User: The target is protein N-terminal glutamine amidohydrolase.

Target sequence: MGLENKCDISPSNCVYTSCYCEENVWKLCERIKEEQVLDLEEHYVVFISNSNRQIPLWMQKKASSPLDAVVWDYHVILIRKTKDKSFVYDLDSILPFPCPSELYLEQAIQSDRKLKKQFHRKFRIIPAPVFLQTFASDRPHMRKQNGEWRQPPPAYPPIRTGG

Starting minibinder: MSFVAEAKKLLKEFKAQGMTDEEIVEELEKRGVDMVVLLYFASILHPLKLSDFDSFSSSSFSSLSDLSDEEIQKLILQ

Modelled complex:
């Protein structure tokens, strides 16, 4: 077997900008499509949020302890779904990258039953090819009223697609 | 998504049996369905409405930034 068949996606070689999770996932989808080692058609982008824009996730790099949830206004992950197994790509998680889906559900998402109702998580799923073709980054919400960035933006220009 | 038609059919069957949303999710977890399928069911039962969510652009943290990690855990848990 040649080296060209080996997937080498790791956290250290992904495009990553803290707090720009959908752009990070978009760049990962772009890489998967361009490299053609993995099949982009097996991938799904999942938005996690709720009506209050307050969703807890565990096992996050930004937490002081794995036992402490980080509350996002929303978060975006990529799932590779094969015939037998699924794996989660979450660059903000301390779990394996990619993470077996059962482990991610159990430890990162966890049950809504322990959470007050206003923090229950809701999901939206977009096929990765659709996301890659239709997403556009719009960064004005990341600016304060005085013009400063709330979080430093990615070095690359805002993503613009046909849709 | 190839699983959508079968998922919708199965959801109708569960509803016809009088199952609650919680019972449906528990049954799916018991059957060991794939995560993408499970989250798809969750998204039908409790939709995330993009009309209330104006942008795909990420924000890293909620408005709870004035609370410590300990205060946040107490706030979110039952």
């Amino acid at each position: 077997m040649g080296l060209e068949n080996k997937c080498d996606i790791s956290p250290s070689n992904c495009v990553y900008t803290s707090c720009y999770c959908e752009e990070n996932v978009w760049k990962l989808c772009e890489r998967i499509k361009e490299e053609q080692v993995l099949d982009l058609e097996e991938h799904y982008v999942v938005f996690i949020s709720n009506s209050n824009r307050q969703i807890p996730l565990w096992m996050q790099k930004k937490a002081s302890s794995p036992l402490d949830a980080v509350v996002w206004d929303y978060h975006v992950i990529l799932i590779r779904k094969t015939k037998d197994k699924s794996f989660v790509y979450d660059l903000d998680s301390i779990l394996p990258f990619p993470c077996p889906s059962e482990l991610y559900l159990e430890q990162a998402i966890q049950s809504d039953r322990k959470l007050k109702k206003q923090f229950h998580r809701k999901f939206r799923i977009i096929p990765a090819p659709v996301f890659l073709q239709t997403f556009a980054s719009d960064r004005p919400h990341m600016r304060k009223q005085n013009g400063e960035w709330r979080q430093p933006p990615p070095a690359y220009p805002p993503i613009r697609t046909g849709g | 998504m190839s699983f959508v038609a079968e998922a919708k059919k199965l959801l109708k069957e569960f509803k016809a049996q009088g199952m609650t949303d919680e019972e449906i999710v528990e049954e799916l977890e018991k059957r060991g369905v794939d995560m993408v399928v499970l989250l798809y069911f969750a998204s039908i039962l409790h939709p995330l409405k993009l009309s209330d969510f104006d942008s795909f652009s990420s924000s890293s943290f909620s408005s709870l930034s004035d609370l410590s990690d300990e205060e946040i855990q107490k706030l979110i848990l039952q």

All structures and outcomes here are computed predictions, and none is confirmed by experiment. What does D34T+Y40F+F61L+L77F do?

Model: Binder Asp34 touches target Lys81 and hydrogen-bonds to Ser86. Tyr40 grazes target Ile125, Phe61 meets target Lys62 and Val70, and Leu77 meets target Lys114. Predicted affinity is far lower. The variant cannot be placed reliably, so contacts offer no explanation.

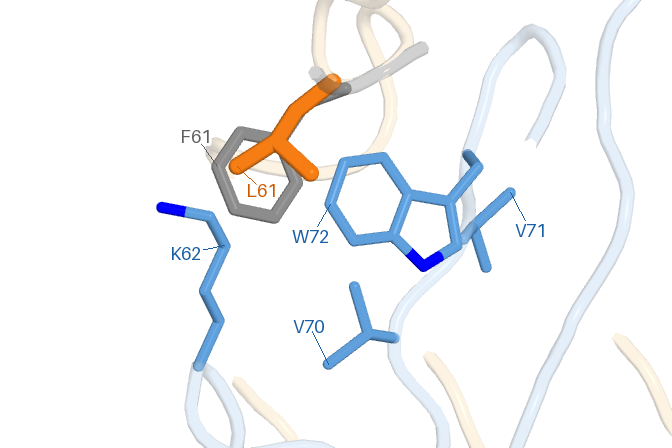
F61L near target Lys62 and Val70, with the old side chain gray, the new one orange and target residues blue. The close-ups each come from a single predicted structure, whose polar contacts are dashed; the discussion ignores those that don't recur across predictions.

User: And D34N+Y40W+S59P+L75Y?

Model: Binder Asp34 and Tyr40 start as before. Ser59 brushes the target around Tyr74, while Leu75 touches target Phe119 and bonds through its backbone to Lys116. This ranks far lower, again without a dependable pose. Both variants replace Asp34, which may matter, though neither isolates it.

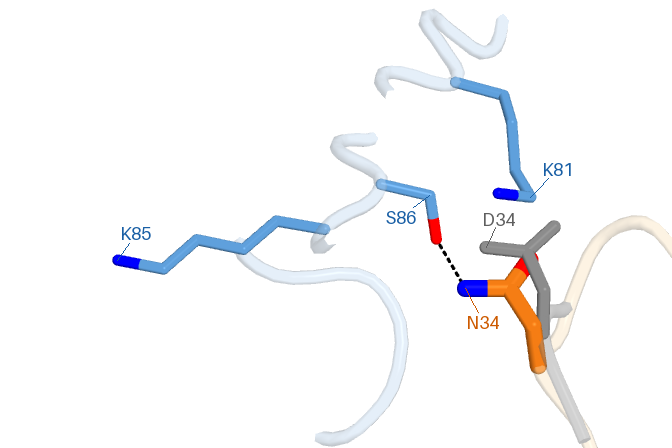
D34N beside target Lys81, Lys85 and Ser86.

User: What about V37Y+A42L+S43V+L48A?

Model: Binder Leu48 nestles among target Phe47, Ser49, Asn50, Lys122, Phe123 and Arg124. Val37 skims target Lys81, and Ala42 and Ser43 skim target Phe123. The set is predicted to destabilize the complex greatly. The binder sits differently, with Val43 on target Ile79 and no lasting contact from Leu42 or Ala48. Shortening Leu48 probably removes an anchor.

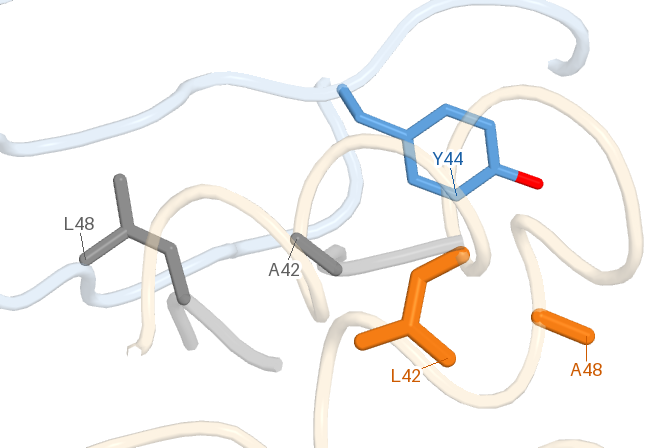
L48A and A42L with target Tyr44, the old binder overlaid on the new pose.

User: How does E26I+V36I+F61Y+L75E fare?

Model: Binder Glu26 has no steady partner, and Val36 lies against target Tyr44, Ile79 and Lys81. Phe61 and Leu75 meet target Lys62 and Phe119, respectively. The changes are predicted to be harmless, and the reference stays. Ile36 adds target Ile125, Tyr61 bonds to the target Lys62 backbone, and Glu75 trades Phe119 for a salt bridge with target Lys116. Gains and losses may cancel.

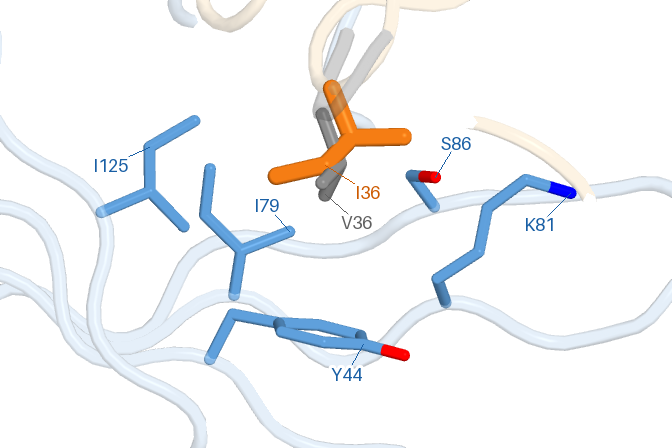
V36I among target Tyr44, Ile79, Lys81 and Ile125.

User: What happens with F3N+L39F+L50V+F53S?

Model: Binder Phe3 rests on target Tyr44, Leu39 on target Val46 and Phe123, and Phe53 on target Tyr74. Leu50 grazes target Arg124. This is a much poorer predicted binder, with no trustworthy placement. Losing aromatic contacts or crowding position 39 could be responsible.

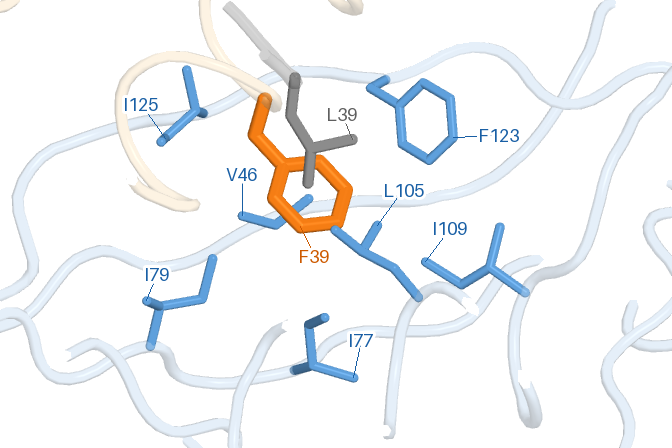
L39F near target Val46, Phe123 and Ile125.

User: And F3L+F53M+I76A+L77P?

Model: Binder Ile76 fits against target Pro56, Leu115 and Phe119 and pairs backbones with Lys116. Phe3, Phe53 and Leu77 touch target Tyr44, Tyr74 and Lys114, respectively. Predicted affinity is lower. In a shifted pose, Met53 reaches target Phe47 and Arg124 and Pro77 adds target Leu115, but Leu3 disengages and Ala76 hardly makes contact. The smaller side chains likely give up useful hydrophobic packing.

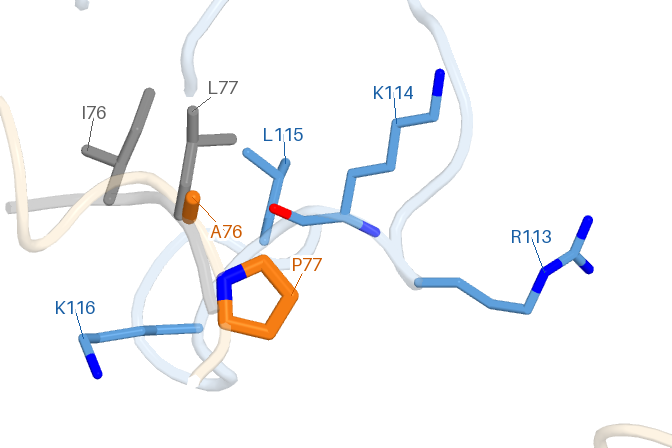
I76A and L77P near target Lys114, Leu115 and Lys116, with the binders overlaid.

User: What does M35D+L39A+F61S+L77Y do?

Model: Binder Met35 lies among target Ile79, Val88, Ser101 and Leu105. Leu39, Phe61 and Leu77 have their starting contacts, including target Val46, Val70 and Lys114, respectively. The variant ranks far lower. The binder shifts, and Asp35 pairs with target Lys122. Ala39 keeps only target Phe123 and Ser61 lets go, although Tyr77 bonds to target Trp58. A charge probably suits methionine's largely nonpolar site badly.

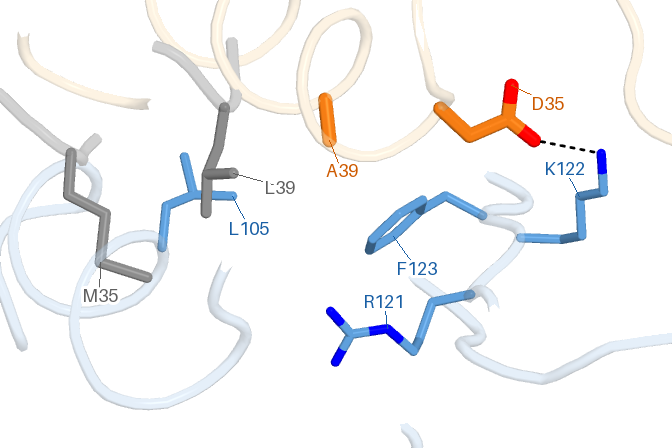
M35D and L39A near target Lys122 and Phe123, with the binders overlaid.

User: How about V36I+L48I+L50G+L77Y?

Model: Binder Val36 sits by target Tyr44 and Leu48 between target Phe47 and Phe123. Leu50 brushes target Arg124, and Leu77 touches target Lys114. Predicted affinity is about unchanged, so nothing is kept. Ile36 reaches target Ile125, Ile48 retains target Ser49, Lys122 and Phe123, and Tyr77 bonds to target Trp58. Isoleucine seems to preserve enough nonpolar packing at both sites.

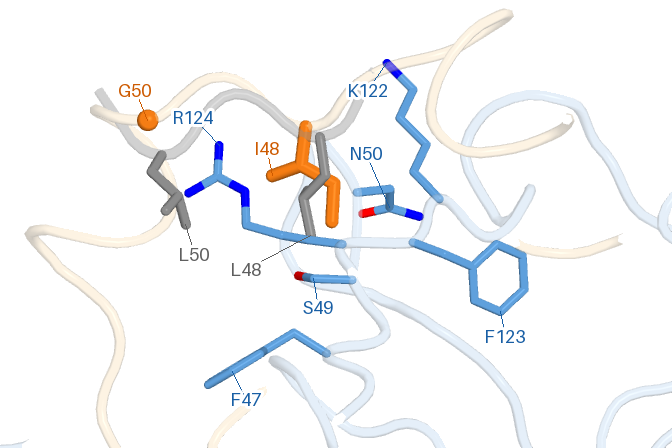
L48I and L50G beside target Phe47, Lys122, Phe123 and Arg124.

User: And L39I+F56Y+S57N+S60D?

Model: Binder Leu39 contacts target Val46 and Phe123. The Phe56 backbone bonds to target Tyr74, Ser57 bonds to the target Asp138 backbone, and Ser60 skims the target around Asp73. The variant ranks about level with the reference, which stays. Ile39 adds target Ile125 and Tyr56 leans on target Tyr74, while both hydrogen bonds disappear. Those bonds may be dispensable, or offset by the packing.

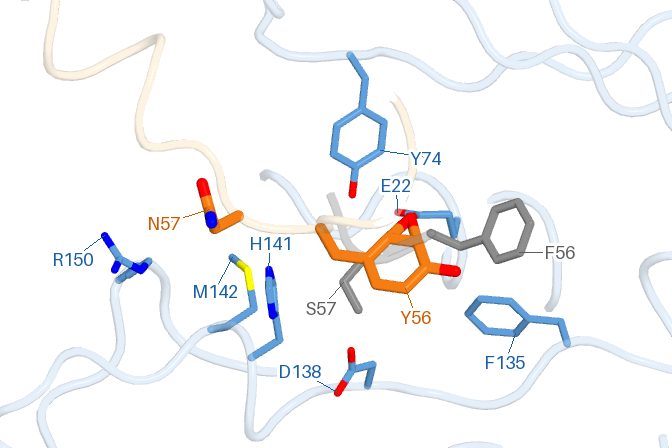
F56Y and S57N near target Tyr74, Asp138 and Arg150, with the binders overlaid.

User: What about L50P+F53Y+S55G+F56G?

Model: Binder Phe53 and the Phe56 backbone engage target Tyr74. Leu50 grazes target Arg124, and Ser55 grazes target Asp138 and His141. The set is predicted to stabilize the complex and becomes the reference. Tyr53 lies against target Phe47, Tyr74 and Arg124, hydrogen-bonding to the arginine. The backbones of binder Ser51, Asp52 and Gly56 bond to target Arg53, Ser49 and Glu22, respectively. The added hydroxyl may help, while proline and the glycines may let the loop settle differently.

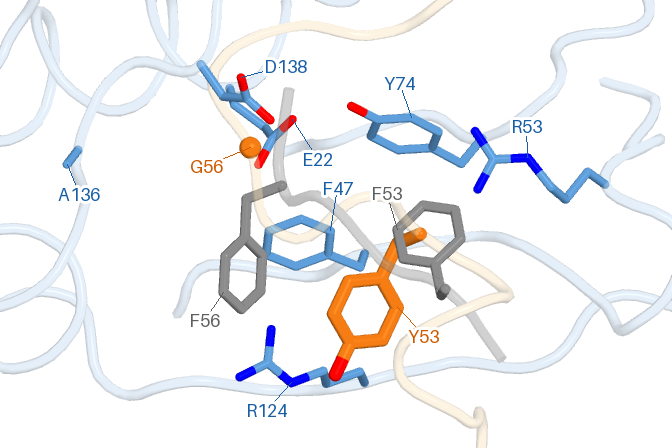
F53Y and F56G with target Glu22, Phe47, Tyr74 and Arg124.

User: What happens with P47E+Y53F+L75I+Q78L?

Model: Binder Pro47 brushes target Lys122, Tyr53 bonds to target Arg124, and Leu75 touches target Phe119. Gln78 lies along target Lys114 and Leu115, bonding to their backbones. Predicted affinity is much lower. Glu47 finds no partner, and Ile75 behaves much like leucine. Phe53 keeps its packing without the hydrogen bond, and Leu78 almost detaches. The lost polar contacts are plausible causes.

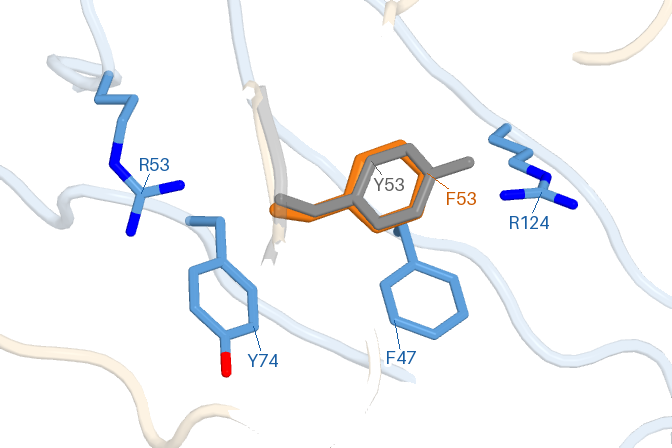
Y53F among target Phe47, Arg53, Tyr74 and Arg124.

User: And A42M+D54G+G56S+L75A?

Model: Binder Ala42 scarcely reaches target Phe123, and Asp54 forms a salt bridge with target Arg53. The Gly56 backbone bonds to target Glu22, and Leu75 engages target Lys116 and Phe119. This is a better predicted binder and the new reference. Met42 rests on target Phe123, Gly54 makes a backbone bond to target Arg53, and Ser56 only grazes that arginine. Ala75 keeps the backbone bond to target Lys116. Methionine's reach and glycine's flexibility may outweigh the lost contacts.

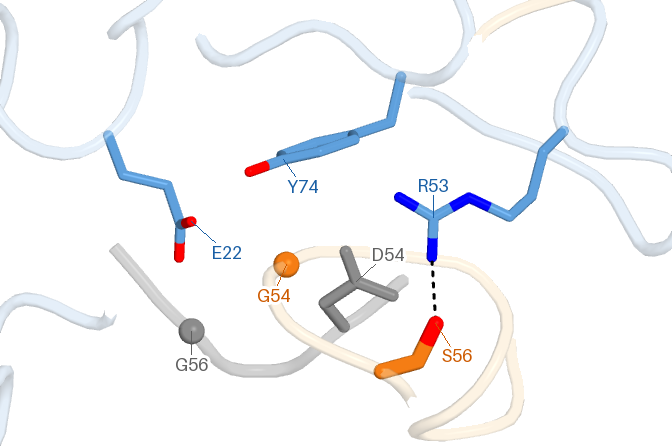
G56S and D54G near target Glu22, Arg53 and Tyr74, with the binders overlaid.

User: How does E22D+M35I+L48Q+Y53F fare?

Model: Binder Glu22 has no lasting contact. Met35 occupies the patch around target Val88, Leu48 sits between target Phe47 and Phe123, and Tyr53 bonds to target Arg53 and Arg124. The set is predicted to be harmful. Asp22 stays free, Ile35 loses target Val88, and Phe53 loses both bonds. Gln48 exchanges some packing for bonds to the backbones of target Phe47 and Lys122, apparently too little compensation.

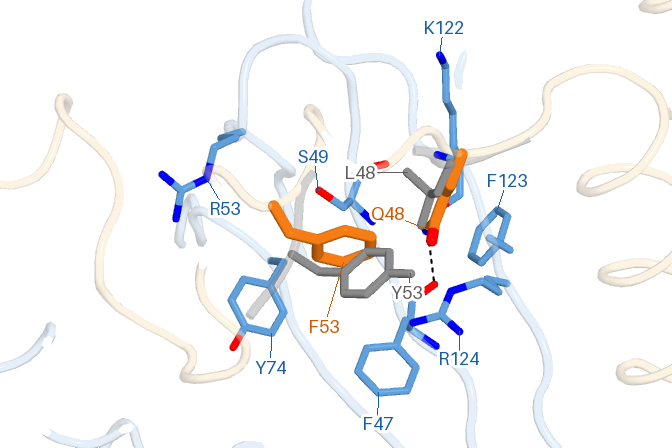
L48Q and Y53F with target Phe47, Tyr74, Lys122 and Arg124.

User: What does F3V+M35G+V36P+K74R do?

Model: Binder Phe3, Met35 and Val36 cover the surface around target Tyr44 and Ile79, while Lys74 skims target Lys116. The variant ranks far lower. Arg74 still skims that lysine, but the binder slides, taking Val3 to target Gln110 and Pro36 to target Ile109 and Phe123. Glycine and proline both tend to disrupt helices, so local structure may suffer along with packing.

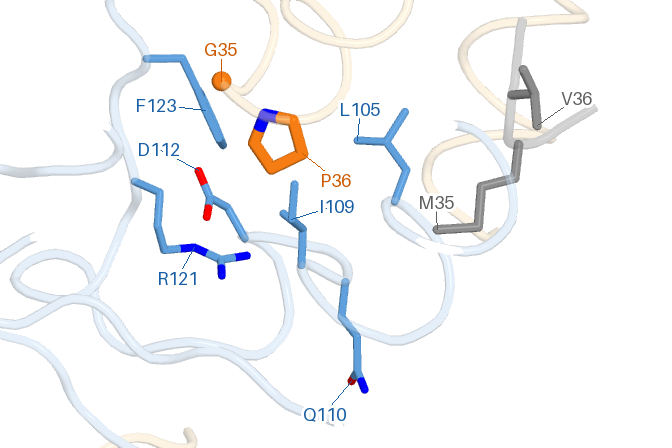
V36P and M35G near target Ile109, Asp112 and Phe123, with the binders overlaid.

User: How about M42A+Y53F+G54D+A75L?

Model: Binder Met42 touches target Phe123, and Tyr53 bonds to target Arg124. The Tyr53 and Gly54 backbones bond to target Arg53, and that of Ala75 to target Lys116. Predicted affinity is lower. Asp54 regains its salt bridge and Leu75 regains target Phe119, but Ala42 loses most of its contact and Phe53 lacks tyrosine's bonds. Every variant containing Y53F ranks lower, which suggests the hydroxyl matters without isolating it.

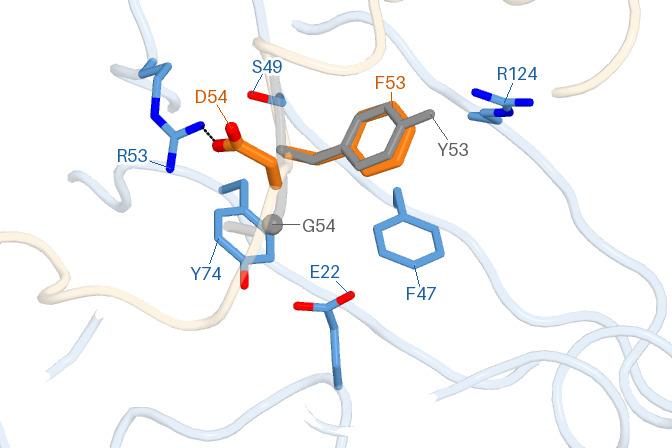
Y53F and G54D beside target Phe47, Arg53, Tyr74 and Arg124.

User: And K9E+L39A+G54S+F61Q?

Model: Binder Lys9 has no steady partner, and Leu39 contacts target Val46, Phe123 and Ile125. Gly54 bonds to target Arg53, and Phe61 now rests on target Met142 and Arg150. This is a poorer predicted binder. Glu9 stays free and Ser54 keeps the backbone bond, but Ala39 retains only target Phe123 and Gln61 makes just glancing contact. Reduced hydrophobic packing is the likely reason.

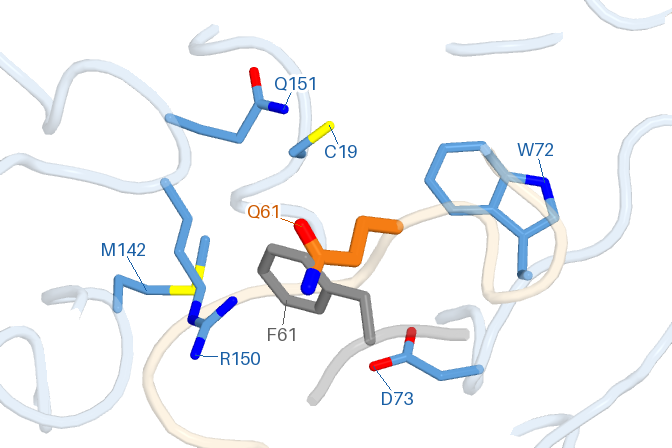
F61Q near target Met142, Arg150 and Gln151, with the binders overlaid.

User: What about V36K+L39W+S43R+L48F?

Model: Binder Val36, Leu39 and Leu48 lie on the target strands bearing Tyr44, Val46 and Phe123, and Ser43 brushes target Phe123. The changes are predicted to destabilize the complex severely. No reliable pose emerges, but these largely nonpolar sites may not accept the added charge and bulk.

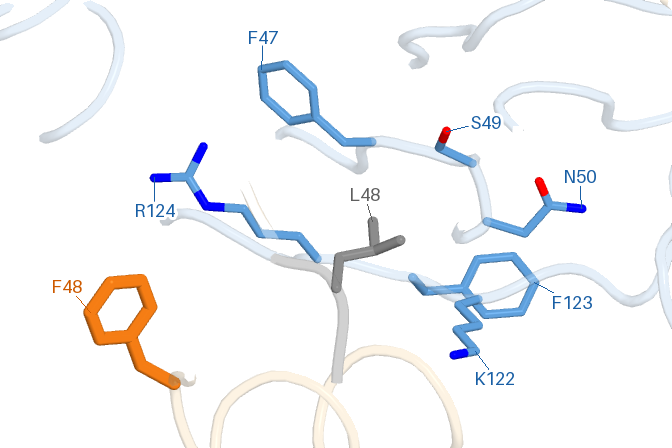
L48F among target Phe47, Lys122, Phe123 and Arg124, with the variant laid onto the reference pose.

User: Which design ranks highest, and what does this target want from a binder?

Model: The best predicted binder carries A42M+L50P+F53Y+D54G+S55G+F56S+L75A relative to the start.

Its sequence: MSFVAEAKKLLKEFKAQGMTDEEIVEELEKRGVDMVVLLYFMSILHPLKPSDYGGSSSSSFSSLSDLSDEEIQKAILQ

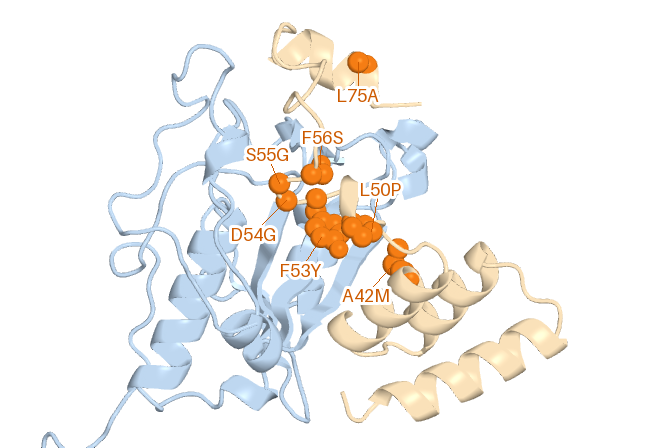
The whole final complex, with the target pale blue, the binder pale orange and side chains that differ from the start as orange spheres.

Because the changes come in groups, preferences at single positions are inferences. The predictions favor a nonpolar binder helix face against target Tyr44, Val46, Ile79, Leu105 and Phe123, with methionine at 35 and 42, valine or isoleucine at 36, and leucine or isoleucine at 39. Nearby, they favor keeping binder Phe3 and Asp34.

In the binder loop, they favor leucine or isoleucine at 48, tyrosine at 53 to pack against and hydrogen-bond with target Arg124, a backbone able to reach target Arg53, and an aromatic ring at 61. At the binder's tail, Ile76 and Gln78 appear to hold target Lys114 through Lys116, while alanine suffices at 75.

The predictions disfavor charge, glycine or proline at binder positions 35 and 36, alanine or bulky aromatics at 39 and 48, trimming Ile76, and giving up the hydrogen bonds of Tyr53 or Gln78.